# Shaping an antibody against a PqqD family protein

The target, a PqqD family protein from Streptomyces: MPDLHPASTVHATITERGGMLLDVRGRGRWYALTGSGALWWRHLAKGATADEAADAVAAHFGSDPERVRADMRNLARELQDRRLLHVYSRGRWHR

The starting binder, an antibody Fv: VH: QVQLVQSGAEVKKPGASVKVSCKASGYTSTIFLIHWVRQAPGQGLEWMGNIVFFFGVTNYAEKFKNRVTMTRDTSISTAYMELSRLRSDDTAVYYCARRDFEDDTIYWGQGTLVTVSS VL: DIVMTQSPLSLPVTPGEPASISCRSSQNFDDDDIDSDMEWYLQKPGQSPQLLIYKISNRASGVPDRFSGSGSGTDFTLKISRVEAEDVGVYYCFQFVDLRKTFGQGTKVEIK

The site centres on a target loop, V24 through G28, and the neighbouring strands, which carry H11, T13, M20, L22, R29 and W30. It combines greasy side chains, exposed backbone and positively charged arginines. Residues are numbered sequentially along each chain, not by an antibody scheme.

All structures, and all verdicts on whether binding rises, falls or holds, are computed rather than measured.

## Round 1

Heavy-chain R99 sits near the like-charged target R27, light-chain E39 forms a salt bridge with that arginine, and light-chain F96 rests against target G26 and R27. With heavy-chain R99G and light-chain E39Q/F96E, does the binder still hold on as well as before?

No, its predicted hold is far weaker, and the starting design stays. No reliable pose emerges. Losing a salt bridge and an aromatic surface together may be responsible, but the three replacements cannot be separated.

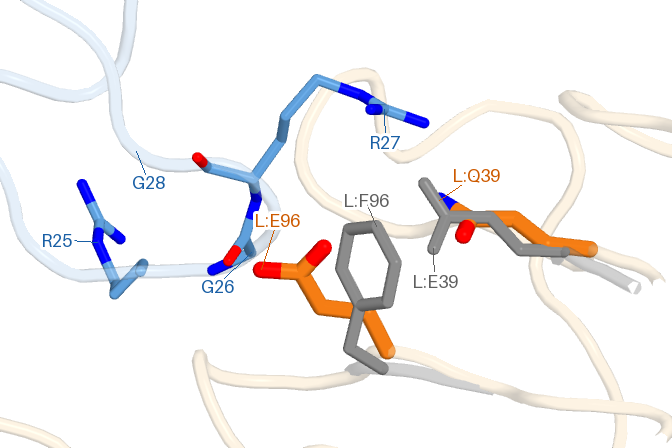
Light-chain E39Q/F96E, laid onto the earlier pose near target R25 through G28, with old side chains gray, new ones orange and target residues blue. These views use one predicted model apiece and draw its polar contacts as dashes; the text goes by what most predictions agree on, which may be fewer bonds.

## Round 2

Does light-chain E39Y, which replaces the glutamate paired with target R27, make the binder stickier?

No, it is predicted to be less sticky and is dropped. Its placement on the target is uncertain. Tyrosine is bulky and neutral, so it probably cannot stand in for an acid beside this arginine.

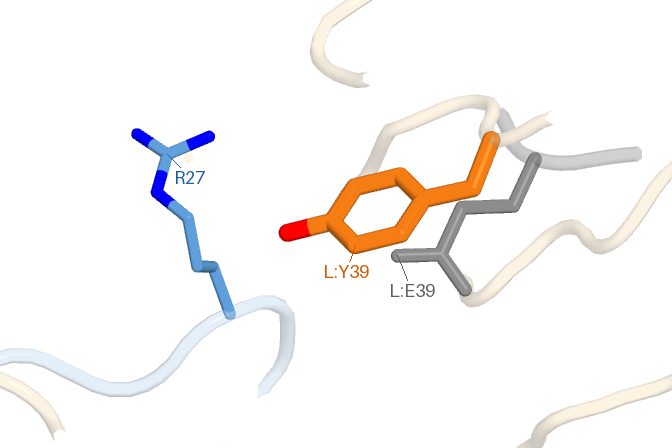
Light-chain E39Y beside target R27.

## Round 3

Heavy-chain V52 touches target V24. Plainly, does V52L help or harm binding?

It helps, by prediction, and is carried forward. Leucine keeps target V24 and also reaches H11, suggesting that the longer side chain fills the space better. Elsewhere, heavy-chain R99 settles against target R27 and light-chain I34 against target R29, although light-chain D35 approaches the like-charged target D23.

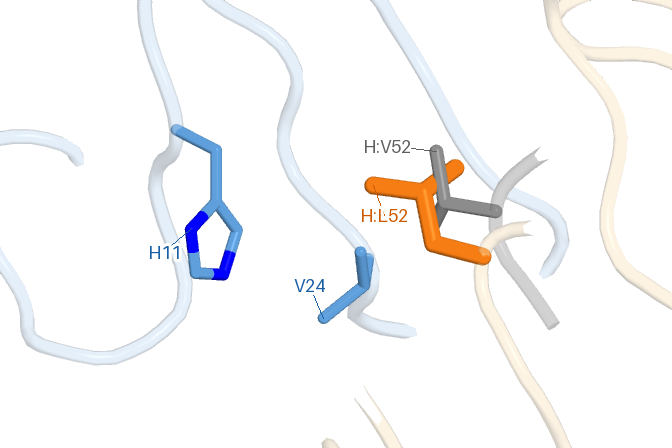
Heavy-chain V52L with target H11 and V24.

## Round 4

In the best design so far, heavy-chain F55 lies against target H11 and L22. Would you call F55L a gain or a loss for binding?

Seemingly a gain, as modelled, so it joins V52L. Leucine keeps both contacts, while heavy-chain L52 now meets target L22 and heavy-chain F54 meets target T13. A smaller hydrophobic side chain may let its neighbours sit closer.

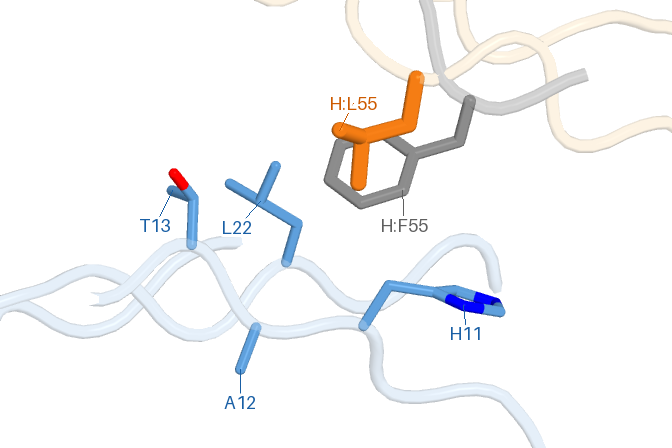
Heavy-chain F55L with target H11, A12, T13 and L22.

## Round 5

Heavy-chain F101 spreads across target L22, D23, G28, R29 and W30. If the budget covers only variants that improve binding, does F101M qualify?

It doesn't; predicted binding goes down, and phenylalanine stays. Methionine retains only target G28 and R29. A narrow, flexible chain apparently covers this patch less well than a ring, despite new contacts from heavy-chain I31 and light-chain I34.

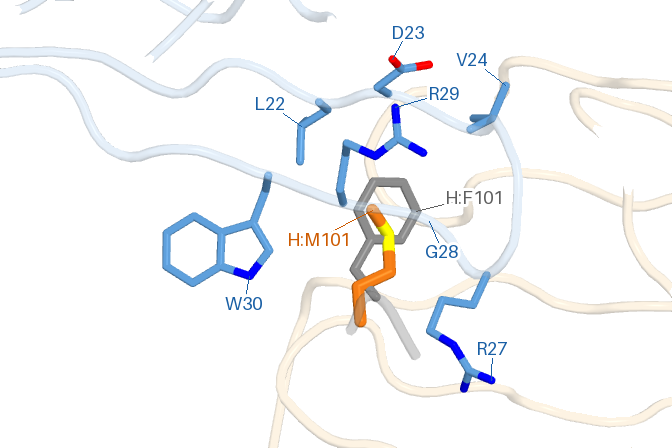
Heavy-chain F101M with target L22 through V24 and R27 through W30.

## Round 6

Light-chain K55 puts a positive charge near target R27. How would K55E change engagement with the target?

It weakens predicted engagement and is set aside. The new glutamate does form a salt bridge with target R27, but light-chain E39 loses its own, and light-chain D33 loses its bridge to target R83. The acids at 39 and 55 may compete for one arginine.

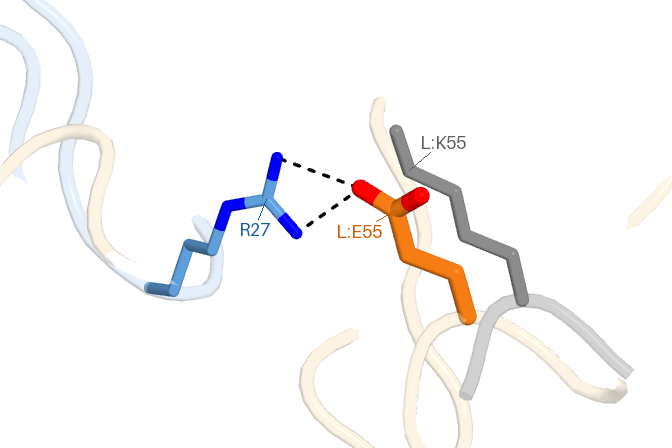
Light-chain K55E beside target R27.

## Round 7

Heavy-chain R99 leans on target R27, heavy-chain F101 covers the patch around target L22 and W30, and light-chain K101 grazes target G26. With heavy-chain R99V/F101M and light-chain K101R, does the binder hold on as well?

No, it is expected to hold on less well, and the variant is dropped. Light-chain R101 hydrogen bonds to the backbone of target V24 and G26, but heavy-chain V99 hardly reaches target R27. Methionine again keeps only target G28 and R29, and heavy-chain E102 loses its backbone bond to G28. Round 5 makes F101M the likeliest cause.

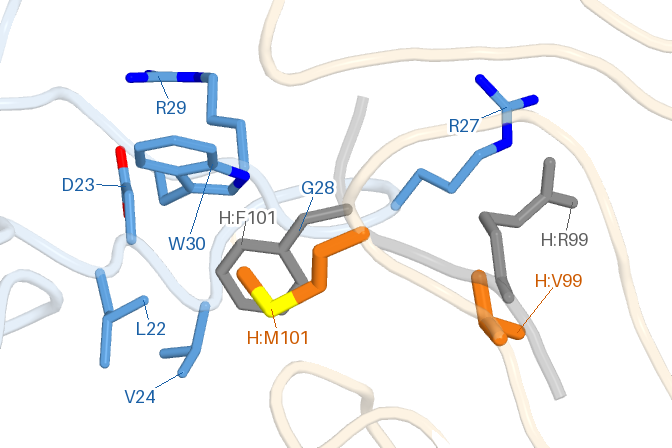
Heavy-chain R99V/F101M with target L22 through V24 and R27 through W30.

## Round 8

Heavy-chain E102 hydrogen bonds to the backbone of target G28 and W30, heavy-chain D104 pairs with target R27, and light-chain F96 touches target G26 and R27. Does heavy-chain E102P/D104H with light-chain F96A make the binder stickier?

No, it is predicted to be far less sticky and is discarded. There is no dependable pose to inspect. Proline lacks a backbone amide hydrogen and could break the pairing with target G28, though the lost acid and ring may matter too.

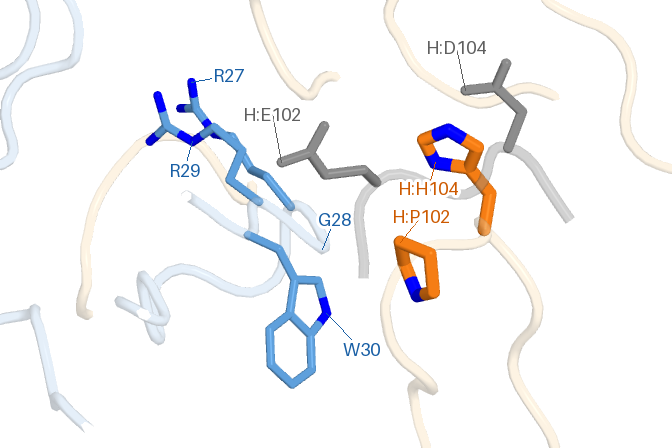
Heavy-chain E102P/D104H with target R27 through W30.

## Round 9

Light-chain D98 touches target R25 and shares a backbone hydrogen bond with target G26. Put simply, does D98F help or harm?

It harms predicted binding, so aspartate stays. Phenylalanine preserves both contacts and adds target T9. However, light-chain D35 loses its salt bridge to target R83, and light-chain L99 leaves target R25. The ring may cost its neighbours more than it contributes.

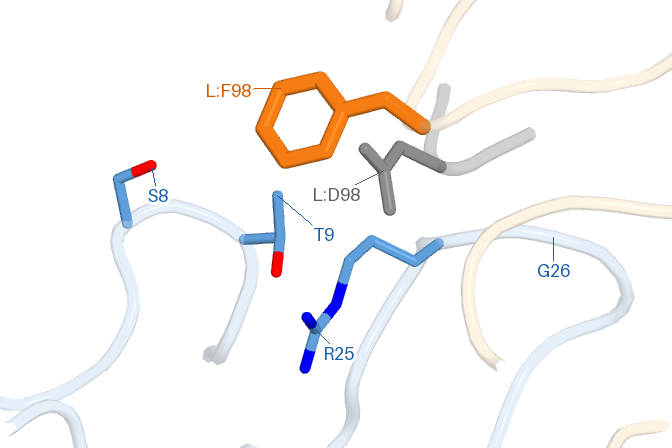
Light-chain D98F with target S8, T9, R25 and G26.

## Round 10

Light-chain F96 rests on target G26 and R27. In your view, is F96W a gain or a loss?

Seemingly a loss in computed binding, and it is not kept. The new residue makes a backbone hydrogen bond with target G26 but gives up R27, while light-chain D35 loses its salt bridge to target R25. The larger ring may shift how the target loop sits.

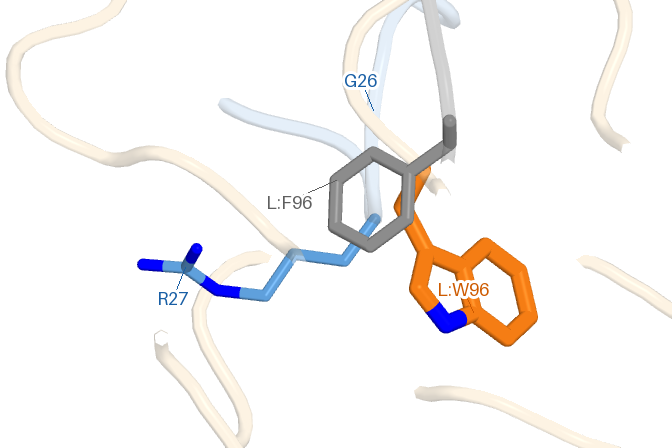
Light-chain F96W with target G26 and R27.

## Round 11

Heavy-chain R99 still presses against the like-charged target R27, light-chain F96 touches target G26 and R27, and light-chain K101 only brushes G26. On a budget reserved for improvements, does heavy-chain R99V with light-chain F96Q/K101R qualify?

It qualifies; predicted binding goes up, and all three replacements enter the best design so far. Valine contacts target R27 without a like charge. Glutamine touches target G26 and bonds to it backbone to backbone, while arginine hydrogen bonds to the backbone of target V24 and G26. Heavy-chain T105 gains a hydrogen bond to target R27, although the salt bridges from heavy-chain D104 to R27 and light-chain D33 to target R83 disappear.

Less repulsion and more backbone bonding plausibly combine here, but no replacement is isolated. Two of them also appear in round 7, showing how much an outcome depends on the accompanying changes.

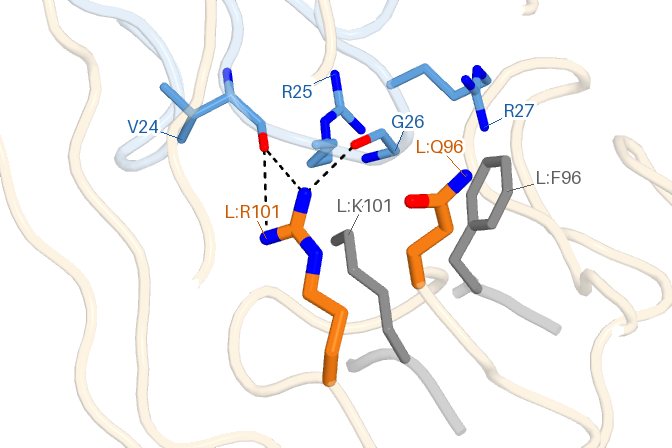
Light-chain F96Q/K101R with target V24 through R27.

## Round 12

Heavy-chain L52 now sits against target L22 and V24. How would L52I change engagement?

It greatly weakens modelled engagement, so leucine stays. Isoleucine touches target H11 and V24 but leaves L22. Heavy-chain L55 also loses L22, and heavy-chain F54 moves there from target T13. Isoleucine and the original valine both branch next to the backbone, a shape that may fit poorly here.

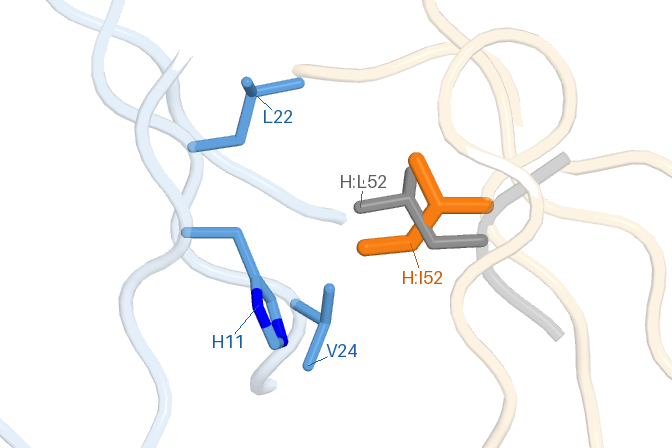
Heavy-chain L52I with target H11, L22 and V24.

## Round 13

Light-chain R101 hydrogen bonds to the backbone of target V24 and G26. Does the R101I variant still hold on as well?

No, it is predicted to hold on far less well, and arginine stays. No trustworthy pose results. Unlike arginine or the original lysine, isoleucine has a short, nonpolar side chain, which probably leaves the loop's carbonyls without a partner.

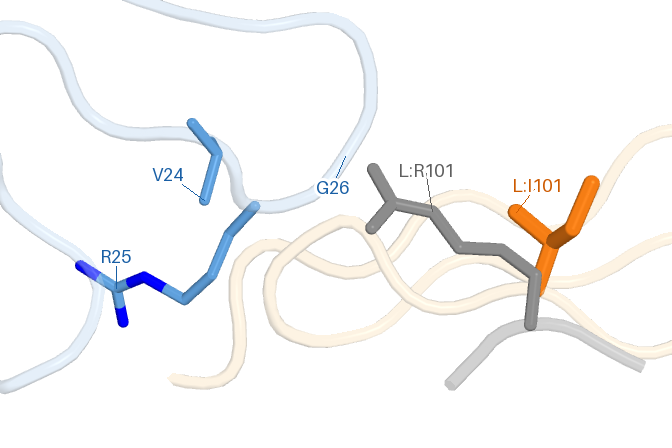
Light-chain R101I, laid onto the earlier pose near target V24, R25 and G26.

## Round 14

Heavy-chain I106 makes only glancing contact with target R27. Does I106Y make the binder stickier?

No, less sticky by prediction, so it is dropped. Tyrosine lies against target R27, heavy-chain D104 gains a hydrogen bond there, and light-chain D33 regains target R83. Light-chain L99 loses target V24, but the contacts do not clearly explain the decline.

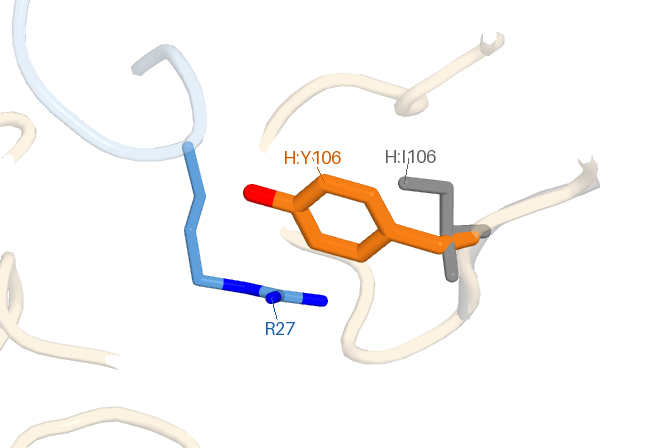
Heavy-chain I106Y beside target R27.

## Round 15

Heavy-chain N59 skims target V24, while heavy-chain D100 and light-chain framework residue Y54 scarcely reach target R27. Does heavy-chain N59F/D100N with light-chain Y54R help or harm?

It harms computed binding and is not adopted. Phenylalanine finds no lasting contact, and the other two remain marginal. The contacts explain little, though removing an acid and adding a base near target R27 may be electrostatically unfavorable.

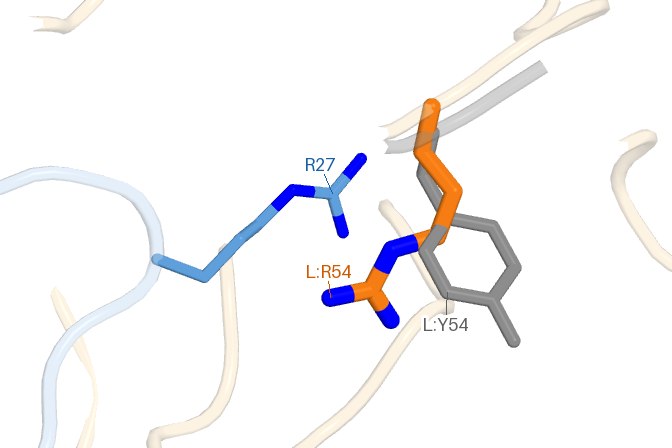
Light-chain Y54R beside target R27.

## Round 16

Heavy-chain I31 touches target M20, heavy-chain L55 meets target H11 and L22, and heavy-chain F101 covers its patch around target R29. Would you judge I31S/L55I/F101N a gain or a loss?

Seemingly a large loss in predicted binding, and the variant is discarded. It finds no convincing pose. Making two hydrophobic contacts small and polar is a plausible cause, though the altered branching at 55 could contribute.

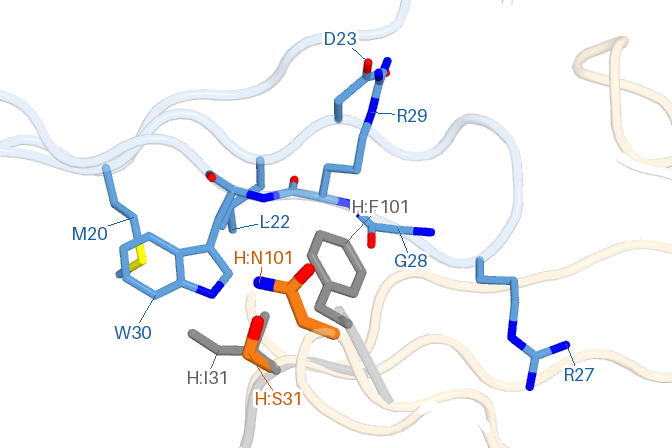
Heavy-chain I31S/F101N, laid onto the earlier pose near target M20, L22, D23 and R27 through W30.

## The final design and what the target wants

The best design overall comes from round 11: VH: QVQLVQSGAEVKKPGASVKVSCKASGYTSTIFLIHWVRQAPGQGLEWMGNILFFLGVTNYAEKFKNRVTMTRDTSISTAYMELSRLRSDDTAVYYCARVDFEDDTIYWGQGTLVTVSS VL: DIVMTQSPLSLPVTPGEPASISCRSSQNFDDDDIDSDMEWYLQKPGQSPQLLIYKISNRASGVPDRFSGSGSGTDFTLKISRVEAEDVGVYYCFQQVDLRRTFGQGTKVEIK

It carries heavy-chain V52L/F55L/R99V and light-chain F96Q/K101R. It is predicted to bind far better than the start, with moderate confidence in the modelled interface.

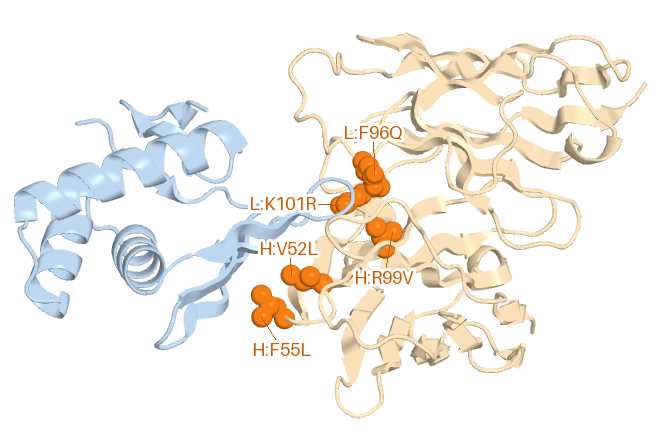
The final complex, with the target pale blue, the binder pale orange and side chains that differ from the start as orange spheres.

Over target H11, L22 and V24, the predictions favor leucine at heavy-chain 52 and 55. They favor an aromatic ring at heavy-chain 101, spanning target L22 and W30, beside heavy-chain E102 and its backbone hydrogen bonds.

Around the target loop, they favor an acid at light-chain 39 for target R27, and a long hydrogen bond donor, arginine, at light-chain 101. Neutral valine at heavy-chain 99 and glutamine at light-chain 96 are supported only in combination with that arginine.

The predictions argue against branching next to the backbone at heavy-chain 52, losing the ring at heavy-chain 101, and adding bulk at light-chain 96 or 98 or heavy-chain 106. They also disfavor an extra acid at light-chain 55, where the new salt bridge comes at the expense of existing ones.